The target was the carrier domain of linear gramicidin synthase subunit C from Brevibacillus parabrevis.

Target sequence: APRTPTEEMVANIWAQLLSVEKIGVHDDFFERGGHSLLATQAISRLRQAFGVELPLRMLFDHPTTAAISTQIASLL

Starting antibody Fv: VH: QVQLVQSGAEVKKPGASVKVSCKASGYTFTDHFLNWVRQAPGQGLEWMGDIFPGIGETQYDKKFQGRVTMTRDTSISTAYMELSRLRSDDTAVYYCAREEFYGGRPLGLDVWGQGTTVTVSS VL: DIQMTQSPSFLSASVGDRVTITCRASQGISKRLAWYQQKPEKAPKRLIYAASKLQSGVPSRFSGSGSGTEFTLTISSLQPEDFATYYCQQVSSLPSTFGQGTKLEIK

In silico complex, binder last:
Amino acid sequence: APRTPTEEMVANIWAQLLSVEKIGVHDDFFERGGHSLLATQAISRLRQAFGVELPLRMLFDHPTTAAISTQIASLL
Amino acid sequence: QVQLVQSGAEVKKPGASVKVSCKASGYTFTDHFLNWVRQAPGQGLEWMGDIFPGIGETQYDKKFQGRVTMTRDTSISTAYMELSRLRSDDTAVYYCAREEFYGGRPLGLDVWGQGTTVTVSS
Amino acid sequence: DIQMTQSPSFLSASVGDRVTITCRASQGISKRLAWYQQKPEKAPKRLIYAASKLQSGVPSRFSGSGSGTEFTLTISSLQPEDFATYYCQQVSSLPSTFGQGTKLEIK
Repeated sequence: APRTPTEEMVANIWAQLLSVEKIGVHDDFFERGGHSLLATQAISRLRQAFGVELPLRMLFDHPTTAAISTQIASLL
Repeated sequence: QVQLVQSGAEVKKPGASVKVSCKASGYTFTDHFLNWVRQAPGQGLEWMGDIFPGIGETQYDKKFQGRVTMTRDTSISTAYMELSRLRSDDTAVYYCAREEFYGGRPLGLDVWGQGTTVTVSS
Repeated sequence: DIQMTQSPSFLSASVGDRVTITCRASQGISKRLAWYQQKPEKAPKRLIYAASKLQSGVPSRFSGSGSGTEFTLTISSLQPEDFATYYCQQVSSLPSTFGQGTKLEIK
């Protein structure tokens, strides 16, 4: 389960984009059905939600809710 | 099959710029990161940066930040790398290479262009 | 930045020998490492991905192992066509970095 507000928001975005009910903090965006088009949508939503300049590559390098949340927190 | 074909060799003077092209075929150009890697004579491989052609987003090694620009034209499936303010130590073979991912995990560079020799001399 | 250190830088061996090349990362990279072979005047060719997975079409005498910071490429029975320079690459974080290379010459 998400442990921070950041993780909670990321998990909700993943769930919406991947059309799943629930996302764990260690669930991998790409293993749960993500692909390049969804990745560009995901990064767009994350940039909007957190107001950060998050590179698209960051999602590929840190594809779990926990991992990307750590990267987002470092940019806040 | 998957192929990356680069533009021909270039000879430049210090202070000039060079623009190398990389034409992709055999795969969906907009769905894969494309990397630029160079190799000076007798030296190893040096990563310069990448581009995601679908949205044109780039990341550069800080060594080249401010001198390198990576772009693409999706209508002709072609990527470009431009390096400005050339110095003699920019003499190298420049490669474009497609990055492979599995489930978001990067696996390295599975397809390489043939390389473009850029020589910078006075 | 993650530094990749290969050893040895130069290796001379005979056909039939077992050859081991090592690559050490300055920090943990899990299994996010690839190995490349480069012959003179040619682009590199990926041999191994994910530290240990053999690229399709690469002879089974090539194998990779390791995780974290220590990785090896092994050629179990060296052939004349294996004369080349070998590079490791970490793909864990940007900037992606390569080892300095190992030049393998056949005696």

All structures and changes in binding described here were predicted by computation, and none was measured.

The first design carried H:F33W (H: and L: mark the antibody's heavy and light chains, each numbered sequentially; target residues have no prefix). This CDR-H1 phenylalanine rested against L56, R57 and F60. The swap was expected to reduce affinity, so the starting antibody remained the parent. The variant could not be placed reliably on the target, perhaps because an indole was too large for the site.

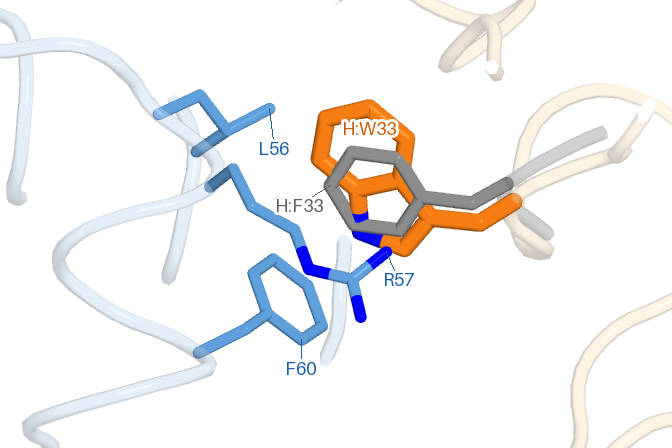
H:F33W beside L56, R57 and F60, with the old side chain gray, the new one orange and target residues blue. In every panel, a dashed line is a polar contact in that particular model; the discussion ignores those that don't recur across predictions.

Next came H:H32Y, at a neighbouring histidine with no stable target contact. Predicted affinity fell, and the swap was dropped. Again no dependable pose emerged, and the contacts offered no explanation.

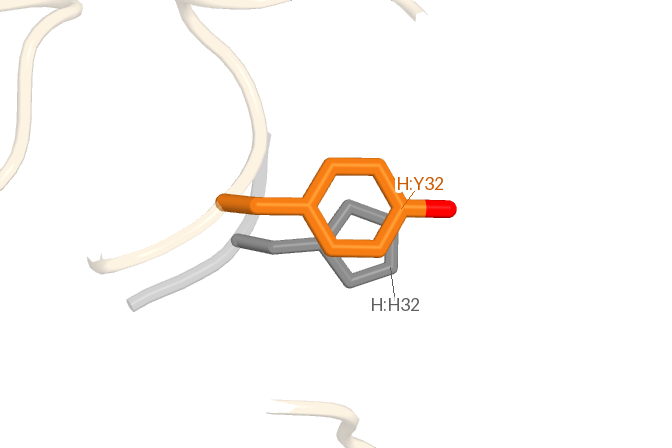
H:H32Y, with no target residue near enough to draw.

H:D50L/L:R32Y replaced a CDR-H2 aspartate salt-bridged to R57 and a CDR-L1 arginine that grazed D61. The pair was expected to leave affinity about unchanged, and the parent stayed. The leucine only brushed R57, and the tyrosine made no lasting contact. That salt bridge seemed dispensable, unless the two swaps offset each other.

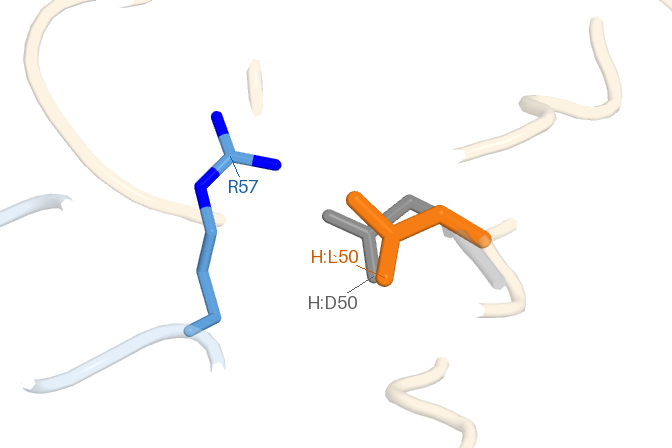
H:D50L next to R57.

L:V91N altered a CDR-L3 valine that had no steady hold on the target. It was expected to enhance affinity, and this design became the parent. The asparagine had no steady hold either, so direct contacts did not account for the gain. A small polar group may simply have suited the surroundings better.

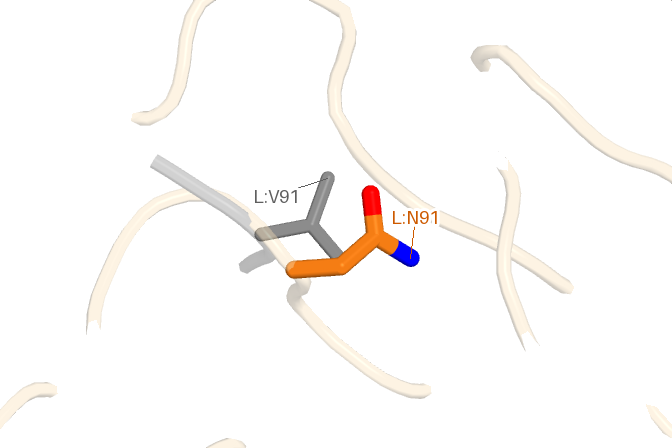
L:V91N, with no target residue within drawing range.

In H:P106L/L:S92A, the old CDR-H3 proline had just reached R57, while the CDR-L3 serine had no regular partner. Expected affinity rose, and both swaps were carried forward. The leucine packed against R57 and F60, and the alanine skimmed D61. Elsewhere, H:F101 gained contact with F30, and L:R32 hydrogen-bonded to the backbone of D61. Fuller nonpolar coverage of the target's aromatic rings was a plausible cause, though neither swap was tested alone.

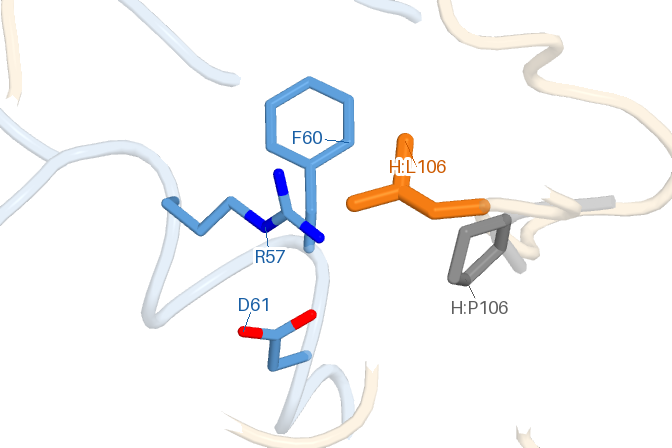
H:P106L with R57, F60 and D61.

H:F101G/L:N91L exchanged the CDR-H3 ring lying on F30 and F60 together with the asparagine, which by now lightly touched R57 and D61. This design was expected to reduce affinity and was set aside. Neither new residue kept a consistent contact. Lost packing, a looser loop or the missing amide could each have contributed.

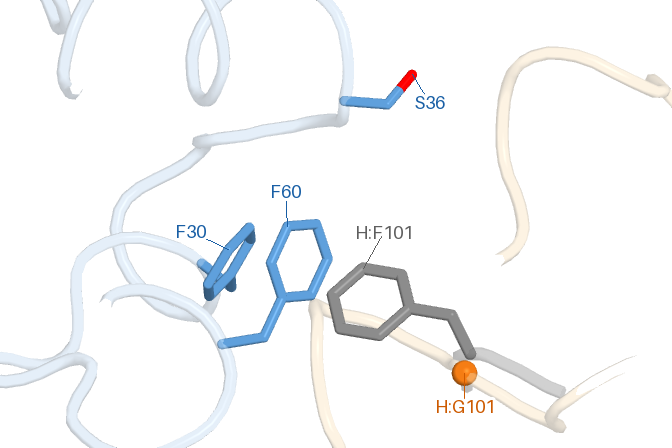
H:F101G with F30, S36 and F60.

H:D31E/H:F33Y/H:D50W changed the CDR-H1 aspartate that leaned on S36 and hydrogen-bonded to it through its own backbone, the ring on L56, R57 and F60, and the aspartate paired with R57. A large reduction in affinity was predicted, and the parent stood. With no reliable pose, new contacts could not be assigned. All three side chains grew, so crowding was a reasonable guess.

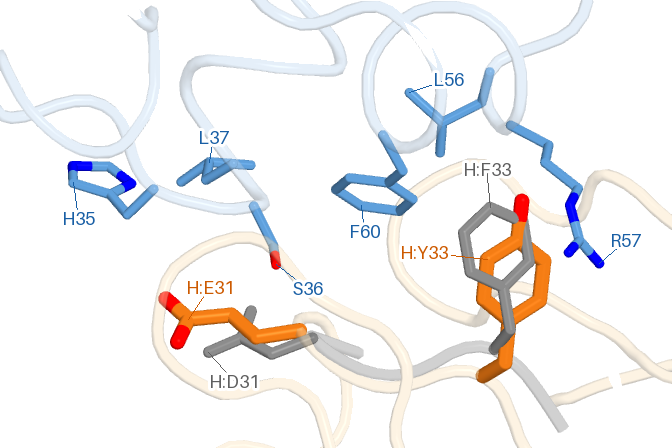
H:F33Y and H:D31E amid target residues including S36, L56, R57 and F60.

The next design was H:F52Y/L:A92V. The CDR-H2 phenylalanine sat against T40, L56 and F60, and the alanine was at the edge of D61. The swaps were expected to reduce affinity and were not kept. Tyrosine retained only L56, while valine still skimmed D61. The added hydroxyl may have shifted the ring off a largely nonpolar surface, although the valine could have shared the blame.

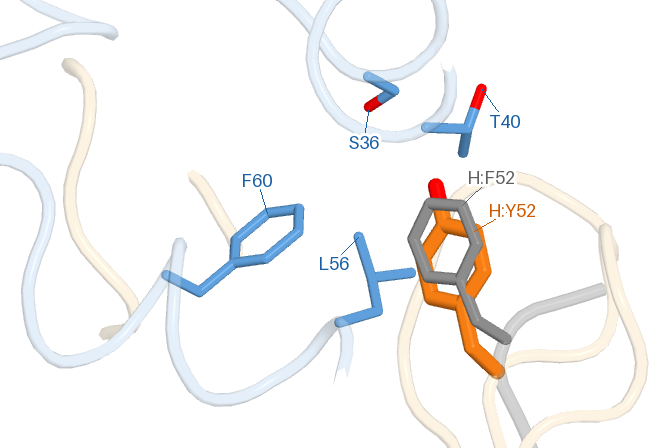
H:F52Y with S36, T40, L56 and F60.

H:F101P/L:N91V revisited the ring on F30 and F60 and the asparagine bordering R57 and D61. Modelled affinity declined, leaving the parent in place. Proline made no stable contact, and valine only brushed D61. Lost packing probably mattered, but the design also undid the favorable swap at L:91.

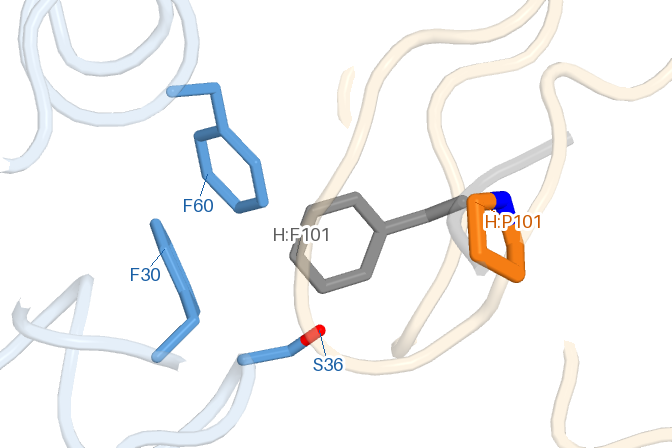
H:F101P with F30, S36 and F60.

H:F33D/H:R105K replaced the ring on L56, R57 and F60 and a CDR-H3 arginine with no settled contact. The combination was expected to reduce affinity sharply and was discarded. No trustworthy pose was found. Even with R57 nearby, a short carboxylate was probably a poor substitute for a ring covering leucine and phenylalanine, though the lysine's part was not isolated.

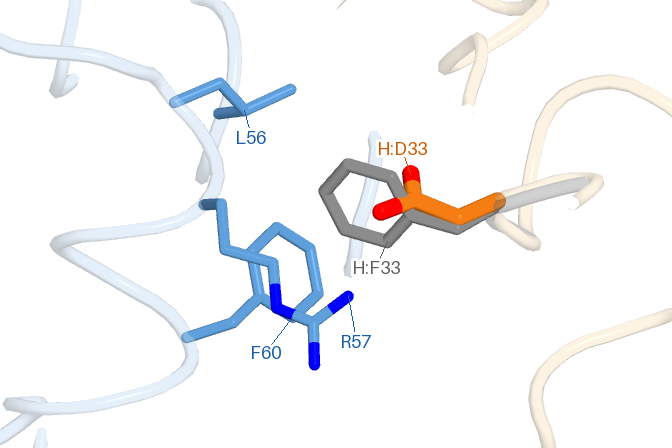
H:F33D laid onto the parent's pose, with L56, R57 and F60.

In CDR-H3, H:L106P/H:L107A swapped one leucine that lay against R57 and F60 and another that did not engage the target. Predicted affinity dropped steeply, and both leucines were retained. The proline still packed against R57 and F60, but H:F101 lost F30. This suggested a change in loop shape, from the proline's constraint, the loss of internal support from H:L107, or both.

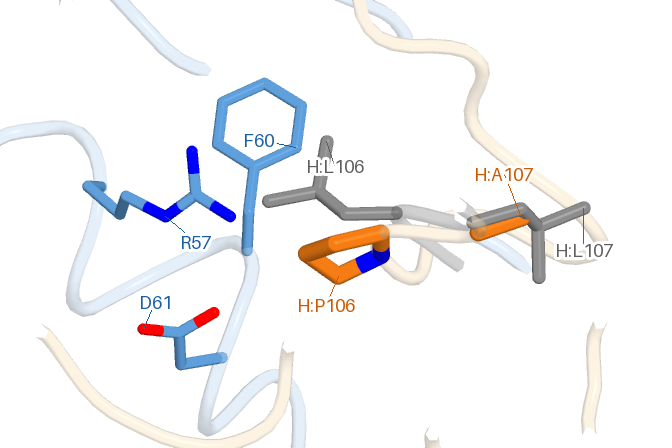
H:L106P/H:L107A with R57, F60 and D61.

H:D31I/H:Q59L involved the aspartate on S36 and a CDR-H2 glutamine marginally touching P55. Little change in affinity was expected, so the parent was kept. Isoleucine met L37 but gave up S36 and the backbone hydrogen bond, and the leucine had no steady contact. Gains and losses may have roughly cancelled.

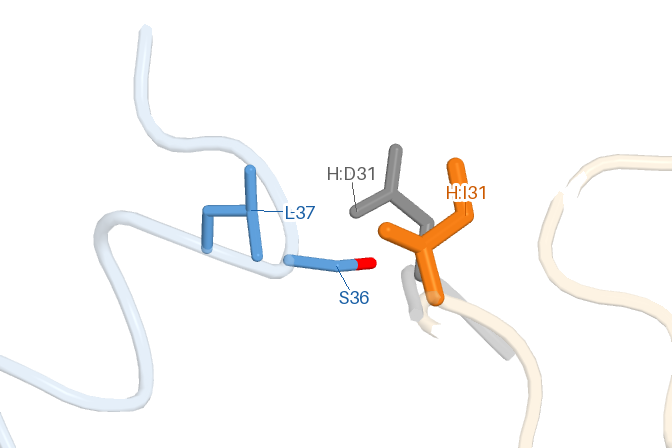
H:D31I beside S36 and L37.

Within CDR-H2, H:D50S/H:I55F replaced the aspartate bridged to R57 and an isoleucine resting on T40 and L56. Together they were expected to reduce affinity, and neither was adopted. Serine lost R57, whereas phenylalanine kept both partners and added I43. Broader contact was evidently not enough: the ring may have fitted awkwardly, or serine may have filled H:50 less well than aspartate or leucine.

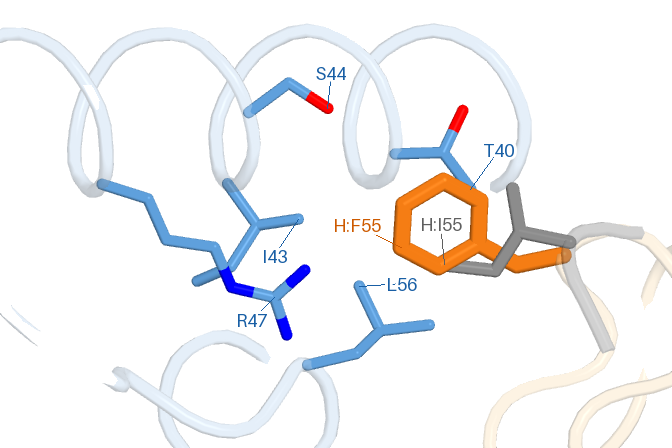
H:I55F with T40, I43, S44, R47 and L56.

H:D31L/L:S93K changed the aspartate on S36 again, along with a CDR-L3 serine lacking stable contacts. This design was expected to enhance affinity and took over as parent. Leucine preserved the packing and backbone hydrogen bond with S36 while also reaching L37, a combination isoleucine had missed. That offered a likely reason, although the lysine, which had no fixed partner, might have helped through its charge.

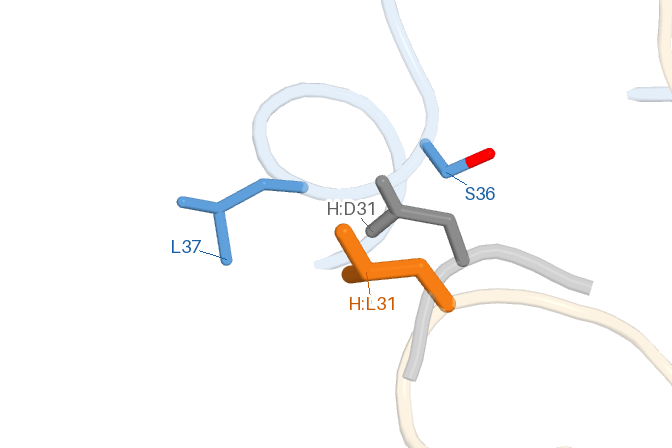
H:D31L beside S36 and L37.

In H:H32Y/H:F101I/H:G103V, only the phenylalanine had been steadily engaged, on F30 and F60. The prediction was for enhanced affinity, and all three swaps entered the parent. Isoleucine held F60, valine packed against F30 and E31, and tyrosine made no regular contact. Around R57, the salt bridge from H:E99 disappeared and the backbone of L:N91 formed a hydrogen bond. L:R32 lost its bond to the D61 backbone and came close to the like-charged R57. Spreading CDR-H3 packing over two branched side chains may have outweighed those costs. H:H32Y had been unfavorable alone, so it may merely have been tolerated here.

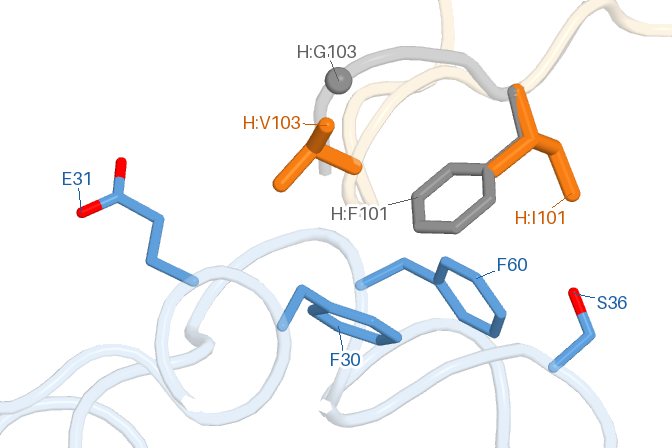
H:F101I/H:G103V with F30, E31, S36 and F60.

L:N91V was then made by itself, at the asparagine whose backbone bonded to R57. It was expected to reduce affinity greatly, and asparagine stayed. Valine only grazed R57. H:E99 regained its salt bridge, while L:R32 moved away from R57 and lost a salt bridge it had with D61. Since the missing hydrogen bond came from the backbone, the asparagine side chain probably acted indirectly, by positioning the light-chain loops.

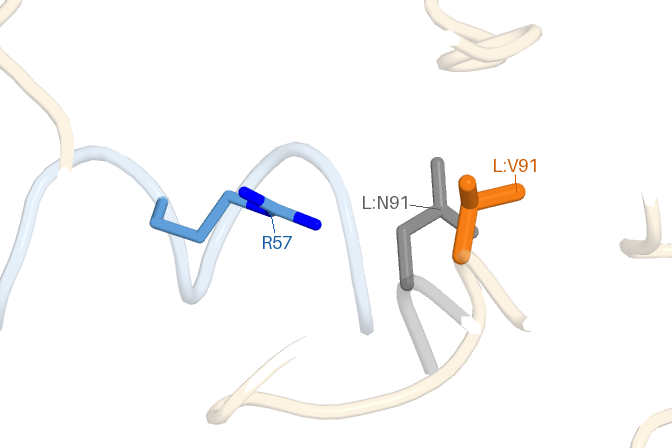
L:N91V next to R57.

H:F52T/L:A92W replaced the ring now seated on T40 and L56 and the alanine fringing R57 and D61. Expected affinity was far lower, and the parent was unchanged. The complex could not be modelled with confidence. Threonine may have left a gap, or tryptophan may have crowded the light-chain edge.

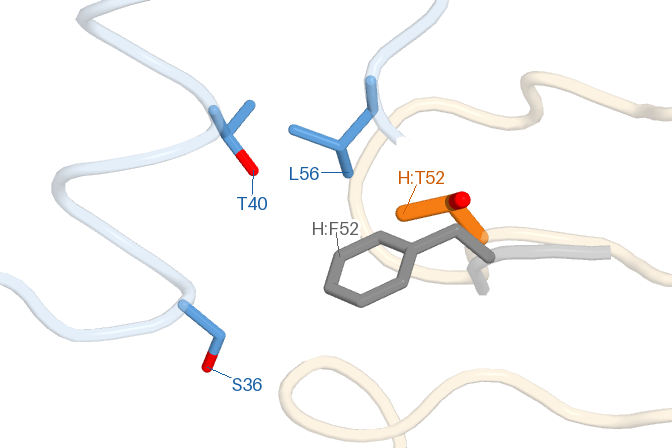
H:F52T with S36, T40 and L56.

The best design overall carried H:D31L/H:H32Y/H:F101I/H:G103V/H:P106L/L:V91N/L:S92A/L:S93K. Together these swaps were expected to enhance affinity greatly over the start, and the interface was predicted with confidence.

Final antibody Fv: VH: QVQLVQSGAEVKKPGASVKVSCKASGYTFTLYFLNWVRQAPGQGLEWMGDIFPGIGETQYDKKFQGRVTMTRDTSISTAYMELSRLRSDDTAVYYCAREEIYVGRLLGLDVWGQGTTVTVSS VL: DIQMTQSPSFLSASVGDRVTITCRASQGISKRLAWYQQKPEKAPKRLIYAASKLQSGVPSRFSGSGSGTEFTLTISSLQPEDFATYYCQQNAKLPSTFGQGTKLEIK

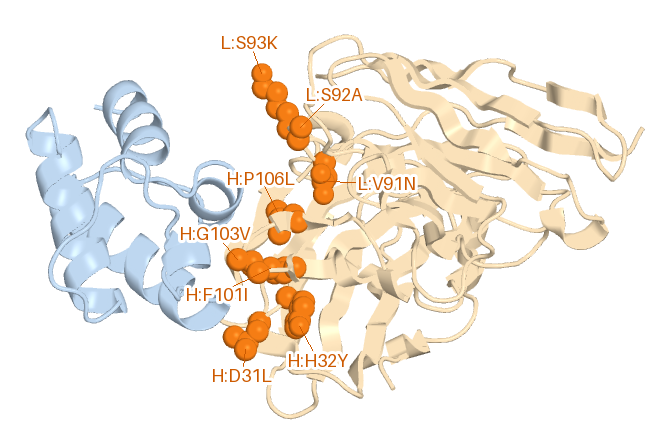
The whole final complex, with the target pale blue, the antibody pale orange and side chains that differ from the start as orange spheres.

The predictions favored closely fitted nonpolar side chains over the target's exposed hydrophobic residues. Phenylalanines at H:33 and H:52, with isoleucine at H:55, covered T40, L56 and F60. Leucine at H:31 reached L37 while holding S36, and H:I101, H:V103 and H:L106 spread across F30, F60 and their neighbours. Most of these preferences were inferred from combined swaps.

Among polar positions, asparagine at L:91 had the clearest support, having been tested alone in both directions. H:E57 paired with R47 and the backbone of L56, and L:L94 lay against R57, but neither was varied. L:R32 paired with D61, whereas the starting salt bridges to R57 did not appear essential.

The predictions disfavored designs that made H:33 larger or charged, replaced the phenylalanine at H:52 while enlarging L:92, put glycine or proline at H:101, removed both leucines at H:106 and H:107, or made L:91 hydrophobic.